The target is an RCK C-terminal domain-containing protein from Aquificota.

Target sequence: MKRVGATEVVPQDVIGATRMASYIIHPAVVNFLDLLQHSGDFALKLEEVVVPEDSHFCGRILKEIKIPSKTGAIVIGIKRKDGEFIISPTSSQMILPGDILIVLGTKENIEKLKEYIKESQKVEK

Starting nanobody, numbered sequentially rather than by an antibody scheme: QVQLVESGGGLVQAGDSLRLSCAASGLTSSLVRMGWFRQAPGREREFVASINWSNGITYGTDSVKGRFAISRDNAKNTMYLQMNSLKPEDTAVYYCAAELREPDGTLPWYWGQGTQVTVSS

Computed backbone of the complex, before any changes:
Amino acid sequence: MKRVGATEVVPQDVIGATRMASYIIHPAVVNFLDLLQHSGDFALKLEEVVVPEDSHFCGRILKEIKIPSKTGAIVIGIKRKDGEFIISPTSSQMILPGDILIVLGTKENIEKLKEYIKESQKVEK
Amino acid sequence: QVQLVESGGGLVQAGDSLRLSCAASGLTSSLVRMGWFRQAPGREREFVASINWSNGITYGTDSVKGRFAISRDNAKNTMYLQMNSLKPEDTAVYYCAAELREPDGTLPWYWGQGTQVTVSS
Repeated sequence: MKRVGATEVVPQDVIGATRMASYIIHPAVVNFLDLLQHSGDFALKLEEVVVPEDSHFCGRILKEIKIPSKTGAIVIGIKRKDGEFIISPTSSQMILPGDILIVLGTKENIEKLKEYIKESQKVEK
Repeated sequence: QVQLVESGGGLVQAGDSLRLSCAASGLTSSLVRMGWFRQAPGREREFVASINWSNGITYGTDSVKGRFAISRDNAKNTMYLQMNSLKPEDTAVYYCAAELREPDGTLPWYWGQGTQVTVSS
């Protein structure tokens, strides 16, 4: 009995079989998770994007803002300034000042979102 | 059916105070948050302040911070906006809004008809 090996009483073949079953059952999920870990040009990123107080997003619902079609980024969550998390926000979800958008997308998608959120909706001329 | 009724608007002079009220009735779902928005002529509707209904945490924009205070009375399903040191730029139609949690998991917003606040110089 080894002092290190004594803590290893969990059957490793059971753990290995569970992981292999996941590969067999969910191959597309495994492929998707690899994209999240990759550092290449097609790597998916999870990013935080803060909604400025003067953003044209404020007071509009996601259906009106159209983030996916404008930027390619997807909002998967919103953290309110009061600390509440909204997971999988629907098209009826309103954006408020100081919201933190949890977004999924490529580097280009997220850069487009950062530009879009700061666009002037009415430019005085 | 959900109804939000604002009251307390009016015409006042710069430096005056007003207190707006919004009573919610016909609630078929859980009230998550209430807030005040305002729309001045020729401008987009803008957020003013909100209150989380369960924990009472408030948030107000920088332009009204220190002058406006939002509060609630849970027993009456009523939200208030105390507006102090009013300025002409506060002139707007003030809308009450409520975020409800529907059974389908959505968080839609319901709106009142608005109450006019006019601040003369």

All structures and binding outcomes here are computed predictions, not laboratory measurements.

## Step 1: CDR1 and CDR3

The R33Q/T106M/P108L/W109I mutant was predicted to bind far less avidly than the starting design, and could not be placed reliably on the target. Originally, binder R33 formed salt bridges with target D82 and E84 while lying against target R80, despite their like charges. Binder W109 rested on target M94 and L96, binder T106 met target T90, and binder P108 grazed target S92. Losing both a positive charge and a broad hydrophobic ring probably hurt.

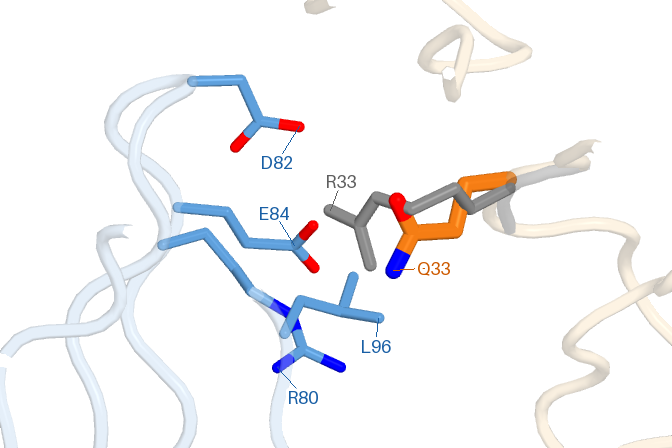
R33Q overlaid on the earlier pose, with the old side chain gray, the new one orange, and target R80, D82, E84 and L96 blue. Here and below, any dashes link polar atoms that lie close in one sampled model; the description keeps to bonds found in a majority of the models.

## Step 2: A serine and a proline

Think of S30G with P108D as a predicted downgrade to binding. Binder S30 had no stable contact and P108 only a marginal one, yet the mutant's placement became uncertain. The contacts did not explain this, though adding glycine and removing proline can loosen loops.

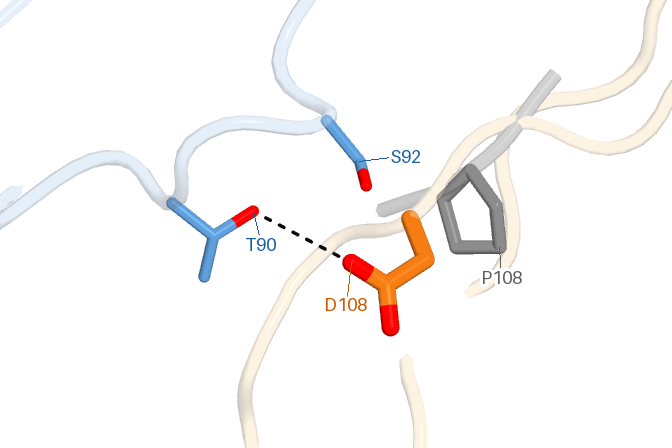
P108D with target T90 and S92.

## Step 3: Positions 52 and 109

N52R and W109V rendered the modelled binder far less sticky, with no clear binding position. Binder N52 had hydrogen-bonded to target D82. Arginine complements that acid's charge but may have been too long, while valine probably covered target M94 and L96 less well than tryptophan.

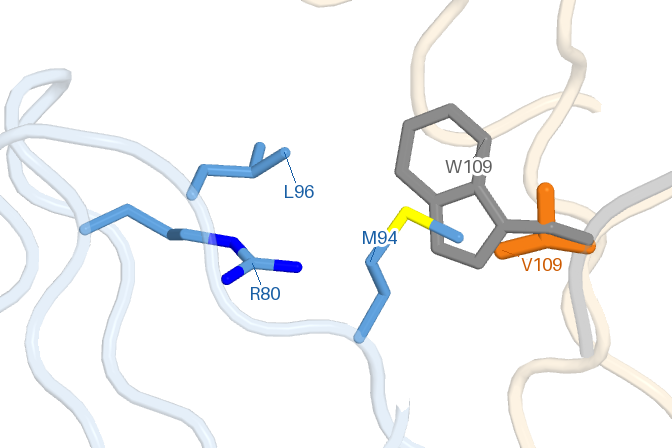
W109V overlaid on the earlier pose, with target R80, M94 and L96.

## Step 4: All three loops

The R33E/Y59N/E99L/L107Y mutant was expected to bind much less avidly, and its orientation was unresolved. R33E put an acid where the binder had faced two acids. E99L removed a salt bridge to target R80 and a hydrogen bond to target Q93. The other mutations disturbed further contacts: binder Y59 had hydrogen-bonded to target E53 and leaned on target K81, and binder L107 had touched target I86 and Q93.

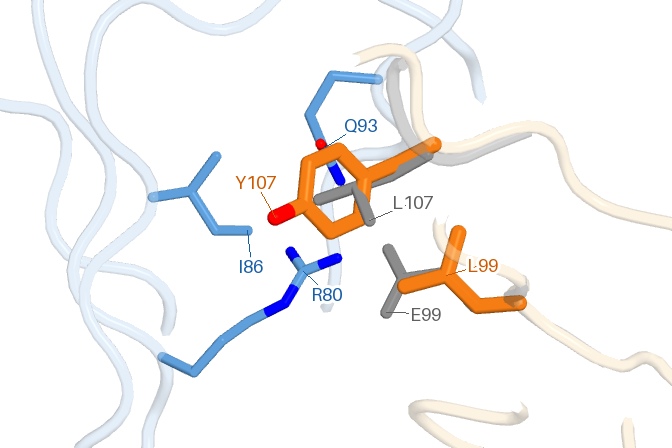
L107Y and E99L overlaid on the earlier pose, with target R80, I86 and Q93.

## Step 5: Lysine at 33

R33K, Y59E, T106S and L107H amounted to a predicted downgrade. Binder K33 kept the salt bridge to target D82 and touched target L96, but lost target E84. Binder E59 gained a bridge to target K81 without keeping tyrosine's hydrogen bond. Binder S106 let go of target T90, and binder H107 only brushed target S92. The new bridge apparently could not offset these losses.

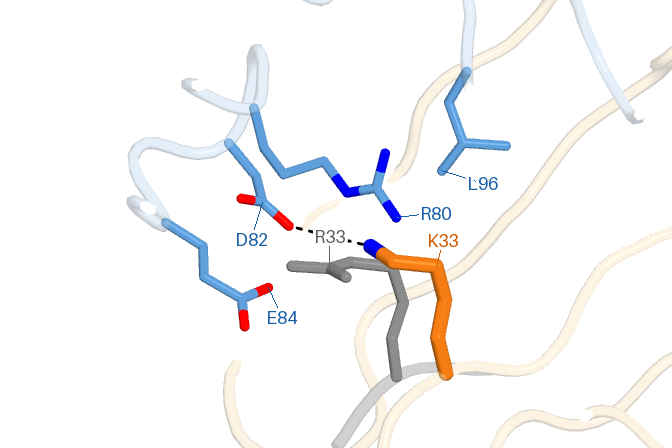
R33K with target R80, D82, E84 and L96.

## Step 6: Two tyrosines

R33Y and L107Y made the binder far less sticky in the prediction, leaving no dependable pose. Tyrosine at binder position 33 could donate a hydrogen bond, but lacked the charge that probably suited target D82 and E84.

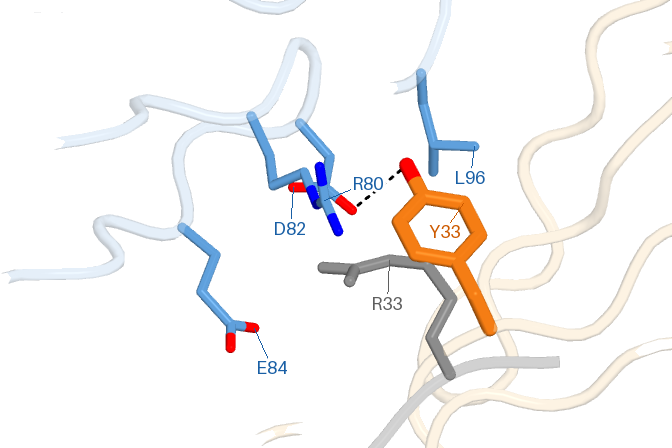
R33Y with target R80, D82, E84 and L96.

## Step 7: Similar side chains

The R33K/L107I mutant was predicted to bind far less avidly than the running best. Lysine kept the charge but lacked arginine's broad, forked tip, which can engage two acids at once. No convincing pose emerged, and the contacts did not explain why K33 had found one in step 5.

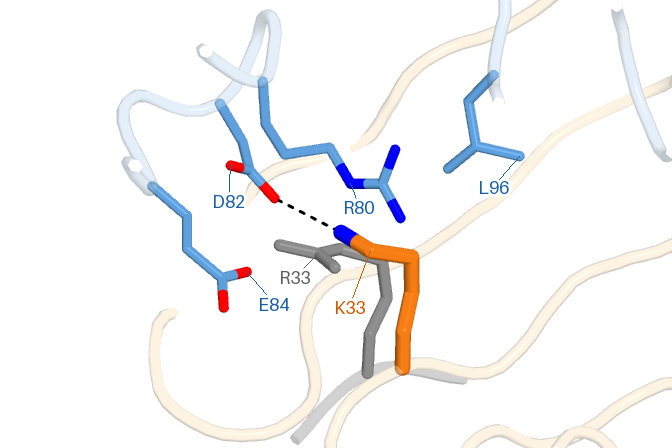
R33K with target R80, D82, E84 and L96.

## Step 8: CDR2 and CDR3

Think of N55S, I57T, E102D and P108D together as a computed downgrade. Binder D108 gained a hydrogen bond to target S92, but binder T57 only skimmed target D82, where isoleucine had sat snugly. Binder positions 55 and 102 made no lasting contact before or after. Reduced packing or the loss of proline's rigidity may have outweighed the new bond.

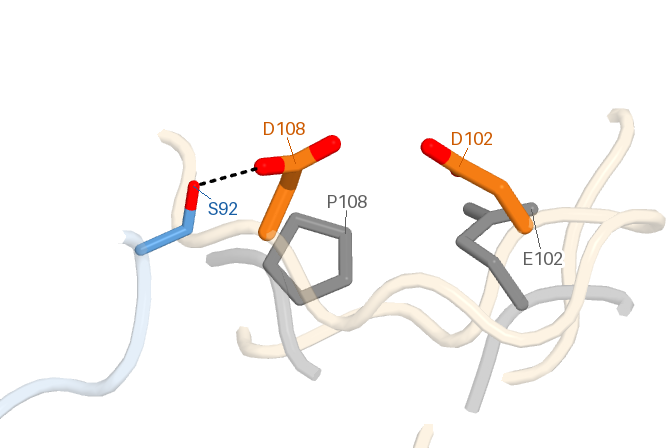
P108D and E102D with target S92.

## Step 9: Positions 33 and 59

R33E and Y59H left the modelled binder much less sticky, with no settled placement. As in step 4, repulsion between binder E33 and target D82 and E84 was a plausible cause, although binder Y59 also changed both times.

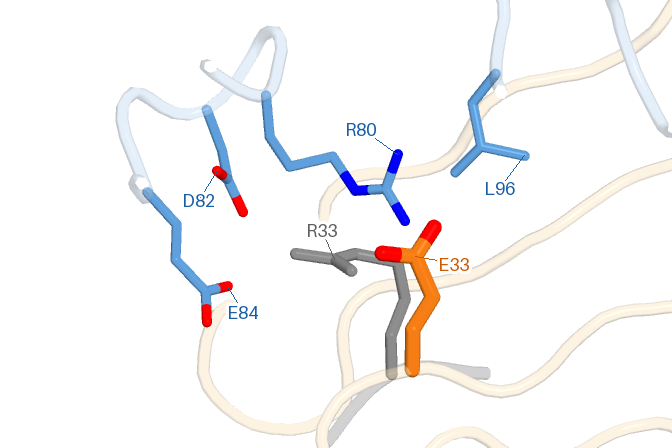
R33E with target R80, D82, E84 and L96.

## Step 10: Hydrophobic side chains

The V32F/R33I/Y59F/E99L mutant was expected to bind far less avidly, and its position was unclear. It gave up the charges of binder R33 and E99 and the hydroxyl of binder Y59, while adding bulk where binder V32 had grazed target E84. Greasy side chains seemed a poor match for this charged patch.

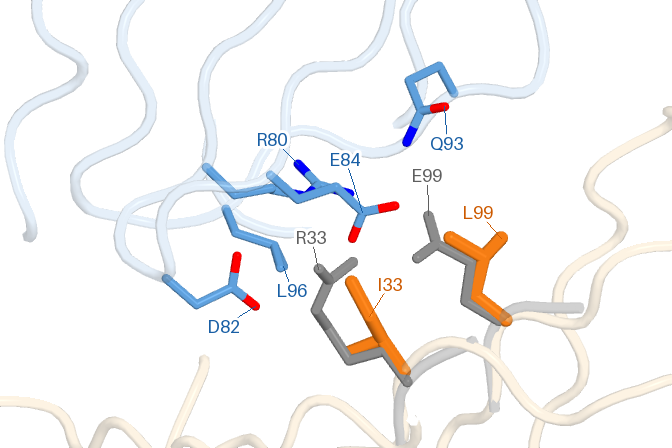
R33I and E99L overlaid on the earlier pose, with target R80, D82, E84, Q93 and L96.

## Step 11: Neighbors in CDR2

I57Y with T58A was a predicted upgrade and replaced the starting design as the running best. Binder Y57 lay against both target K81 and D82, whereas isoleucine had reached only the latter. Binder position 58 made no consistent contact with either side chain. The wider ring may have helped, but an indirect effect of alanine was also possible.

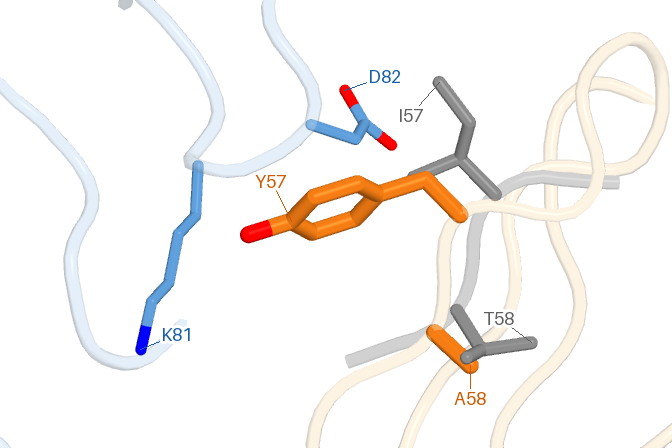
I57Y and T58A with target K81 and D82.

## Step 12: Positions 30, 31, 57 and 107

S30R, L31I, Y57I and L107D rendered the modelled binder stickier, and were carried forward with T58A as the running best. Binder positions 30 and 31 still had no steady contact, and the restored I57 touched only target D82. Binder D107 just brushed target Q93, where leucine had rested on target I86.

Elsewhere, binder N55 gained a hydrogen bond to the backbone of target D82, and binder Y59 settled against that same residue. Binder R45 lost a hydrogen bond to the backbone of target G59, and binder W111 left target M94. These mixed changes did not clearly explain the gain.

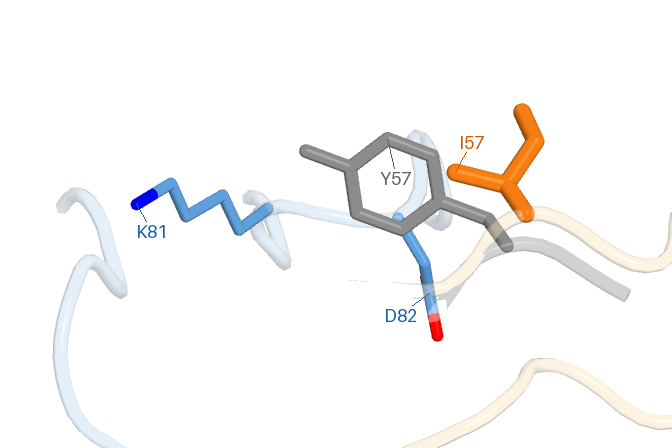
Y57I with target K81 and D82.

## Step 13: Aromatic swaps

The R33F/W109Y mutant was predicted to bind far less avidly than the running best, and had no reliable pose. Phenylalanine could not form arginine's salt bridges, and tyrosine offered target M94 and L96 a smaller ring. Either change could have contributed.

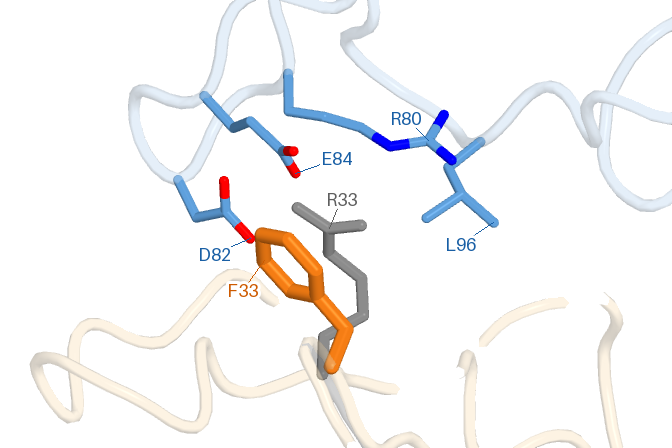
R33F overlaid on the earlier pose, with target R80, D82, E84 and L96.

## Step 14: Smaller side chains

Think of R33Q, N52S, Y59A and D104S as a predicted downgrade. Binder Q33 and S52 both hydrogen-bonded to target D82, but arginine's salt bridges were gone. Binder A59 touched target P97 instead of K81 and D82, while binder position 104 remained without a steady partner.

Binder I57 and A58 picked up target K81, but binder E44 lost its salt bridge to target R60, and binder T61 and D62 lost target E53. The new contacts apparently did not compensate.

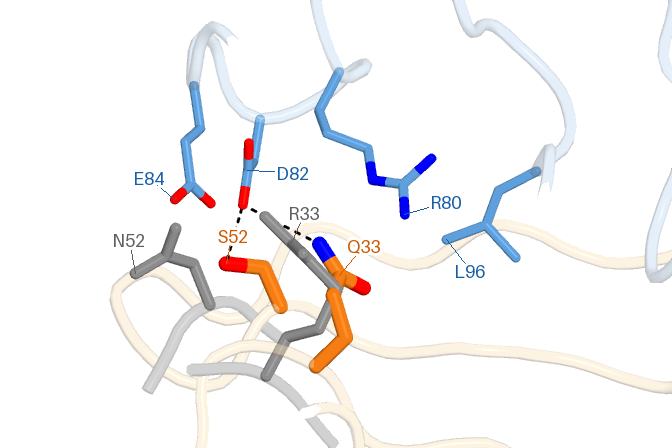
R33Q and N52S with target R80, D82, E84 and L96.

## Step 15: Glycine and proline

R33G and G105P made the binder far less sticky in the prediction, with no trustworthy placement. R33G removed the salt-bridging side chain altogether. Binder G105 had made a backbone hydrogen bond to target T90, which proline, being rigid and lacking an amide hydrogen, may have disrupted.

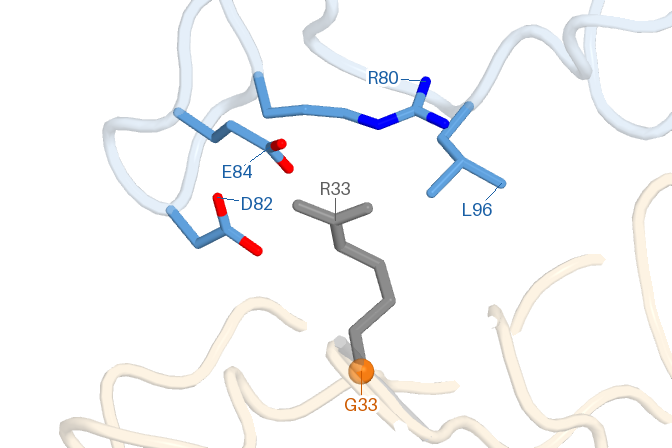
R33G overlaid on the earlier pose, with target R80, D82, E84 and L96.

## What the predictions favor

The best design came from step 12: QVQLVESGGGLVQAGDSLRLSCAASGLTSRIVRMGWFRQAPGREREFVASINWSNGIAYGTDSVKGRFAISRDNAKNTMYLQMNSLKPEDTAVYYCAAELREPDGTDPWYWGQGTQVTVSS

It carried S30R, L31I, T58A and L107D and was predicted to bind far better than the start, with moderate confidence in its interface. No mutation was tested alone, so none could take individual credit.

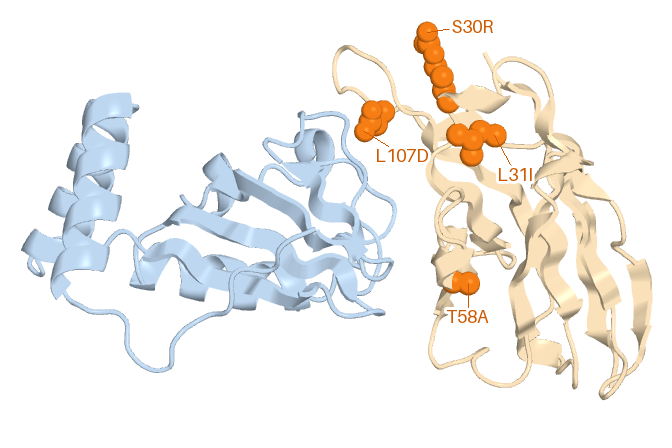
The final complex, with the target pale blue, the binder pale orange, and side chains that differ from the start as orange spheres.

The predictions favored matching the target's charged patch: binder R33 against target D82 and E84, binder E99 against target R80, and binder R101 against target E84. Every variant that replaced R33 fared worse, even with lysine. They also favored aromatic cover nearby, with binder W109 and F47 over target M94, L96 and P97.

Around that core, binder N52, N55, I57 and Y59 gave target D82 polar and packing partners. The backbone at binder G105 and T106 hydrogen-bonded to target T90 and S92. From the binder's framework, E44 paired with target R60, while binder T61 and D62 met target E53.

The combinations to avoid were those that removed the charge at binder position 33 or 99, shrank W109, or replaced N52, Y59, G105 or P108. Predicted gains came from keeping those residues and varying the binder around them, at positions 30, 31, 57, 58 and 107.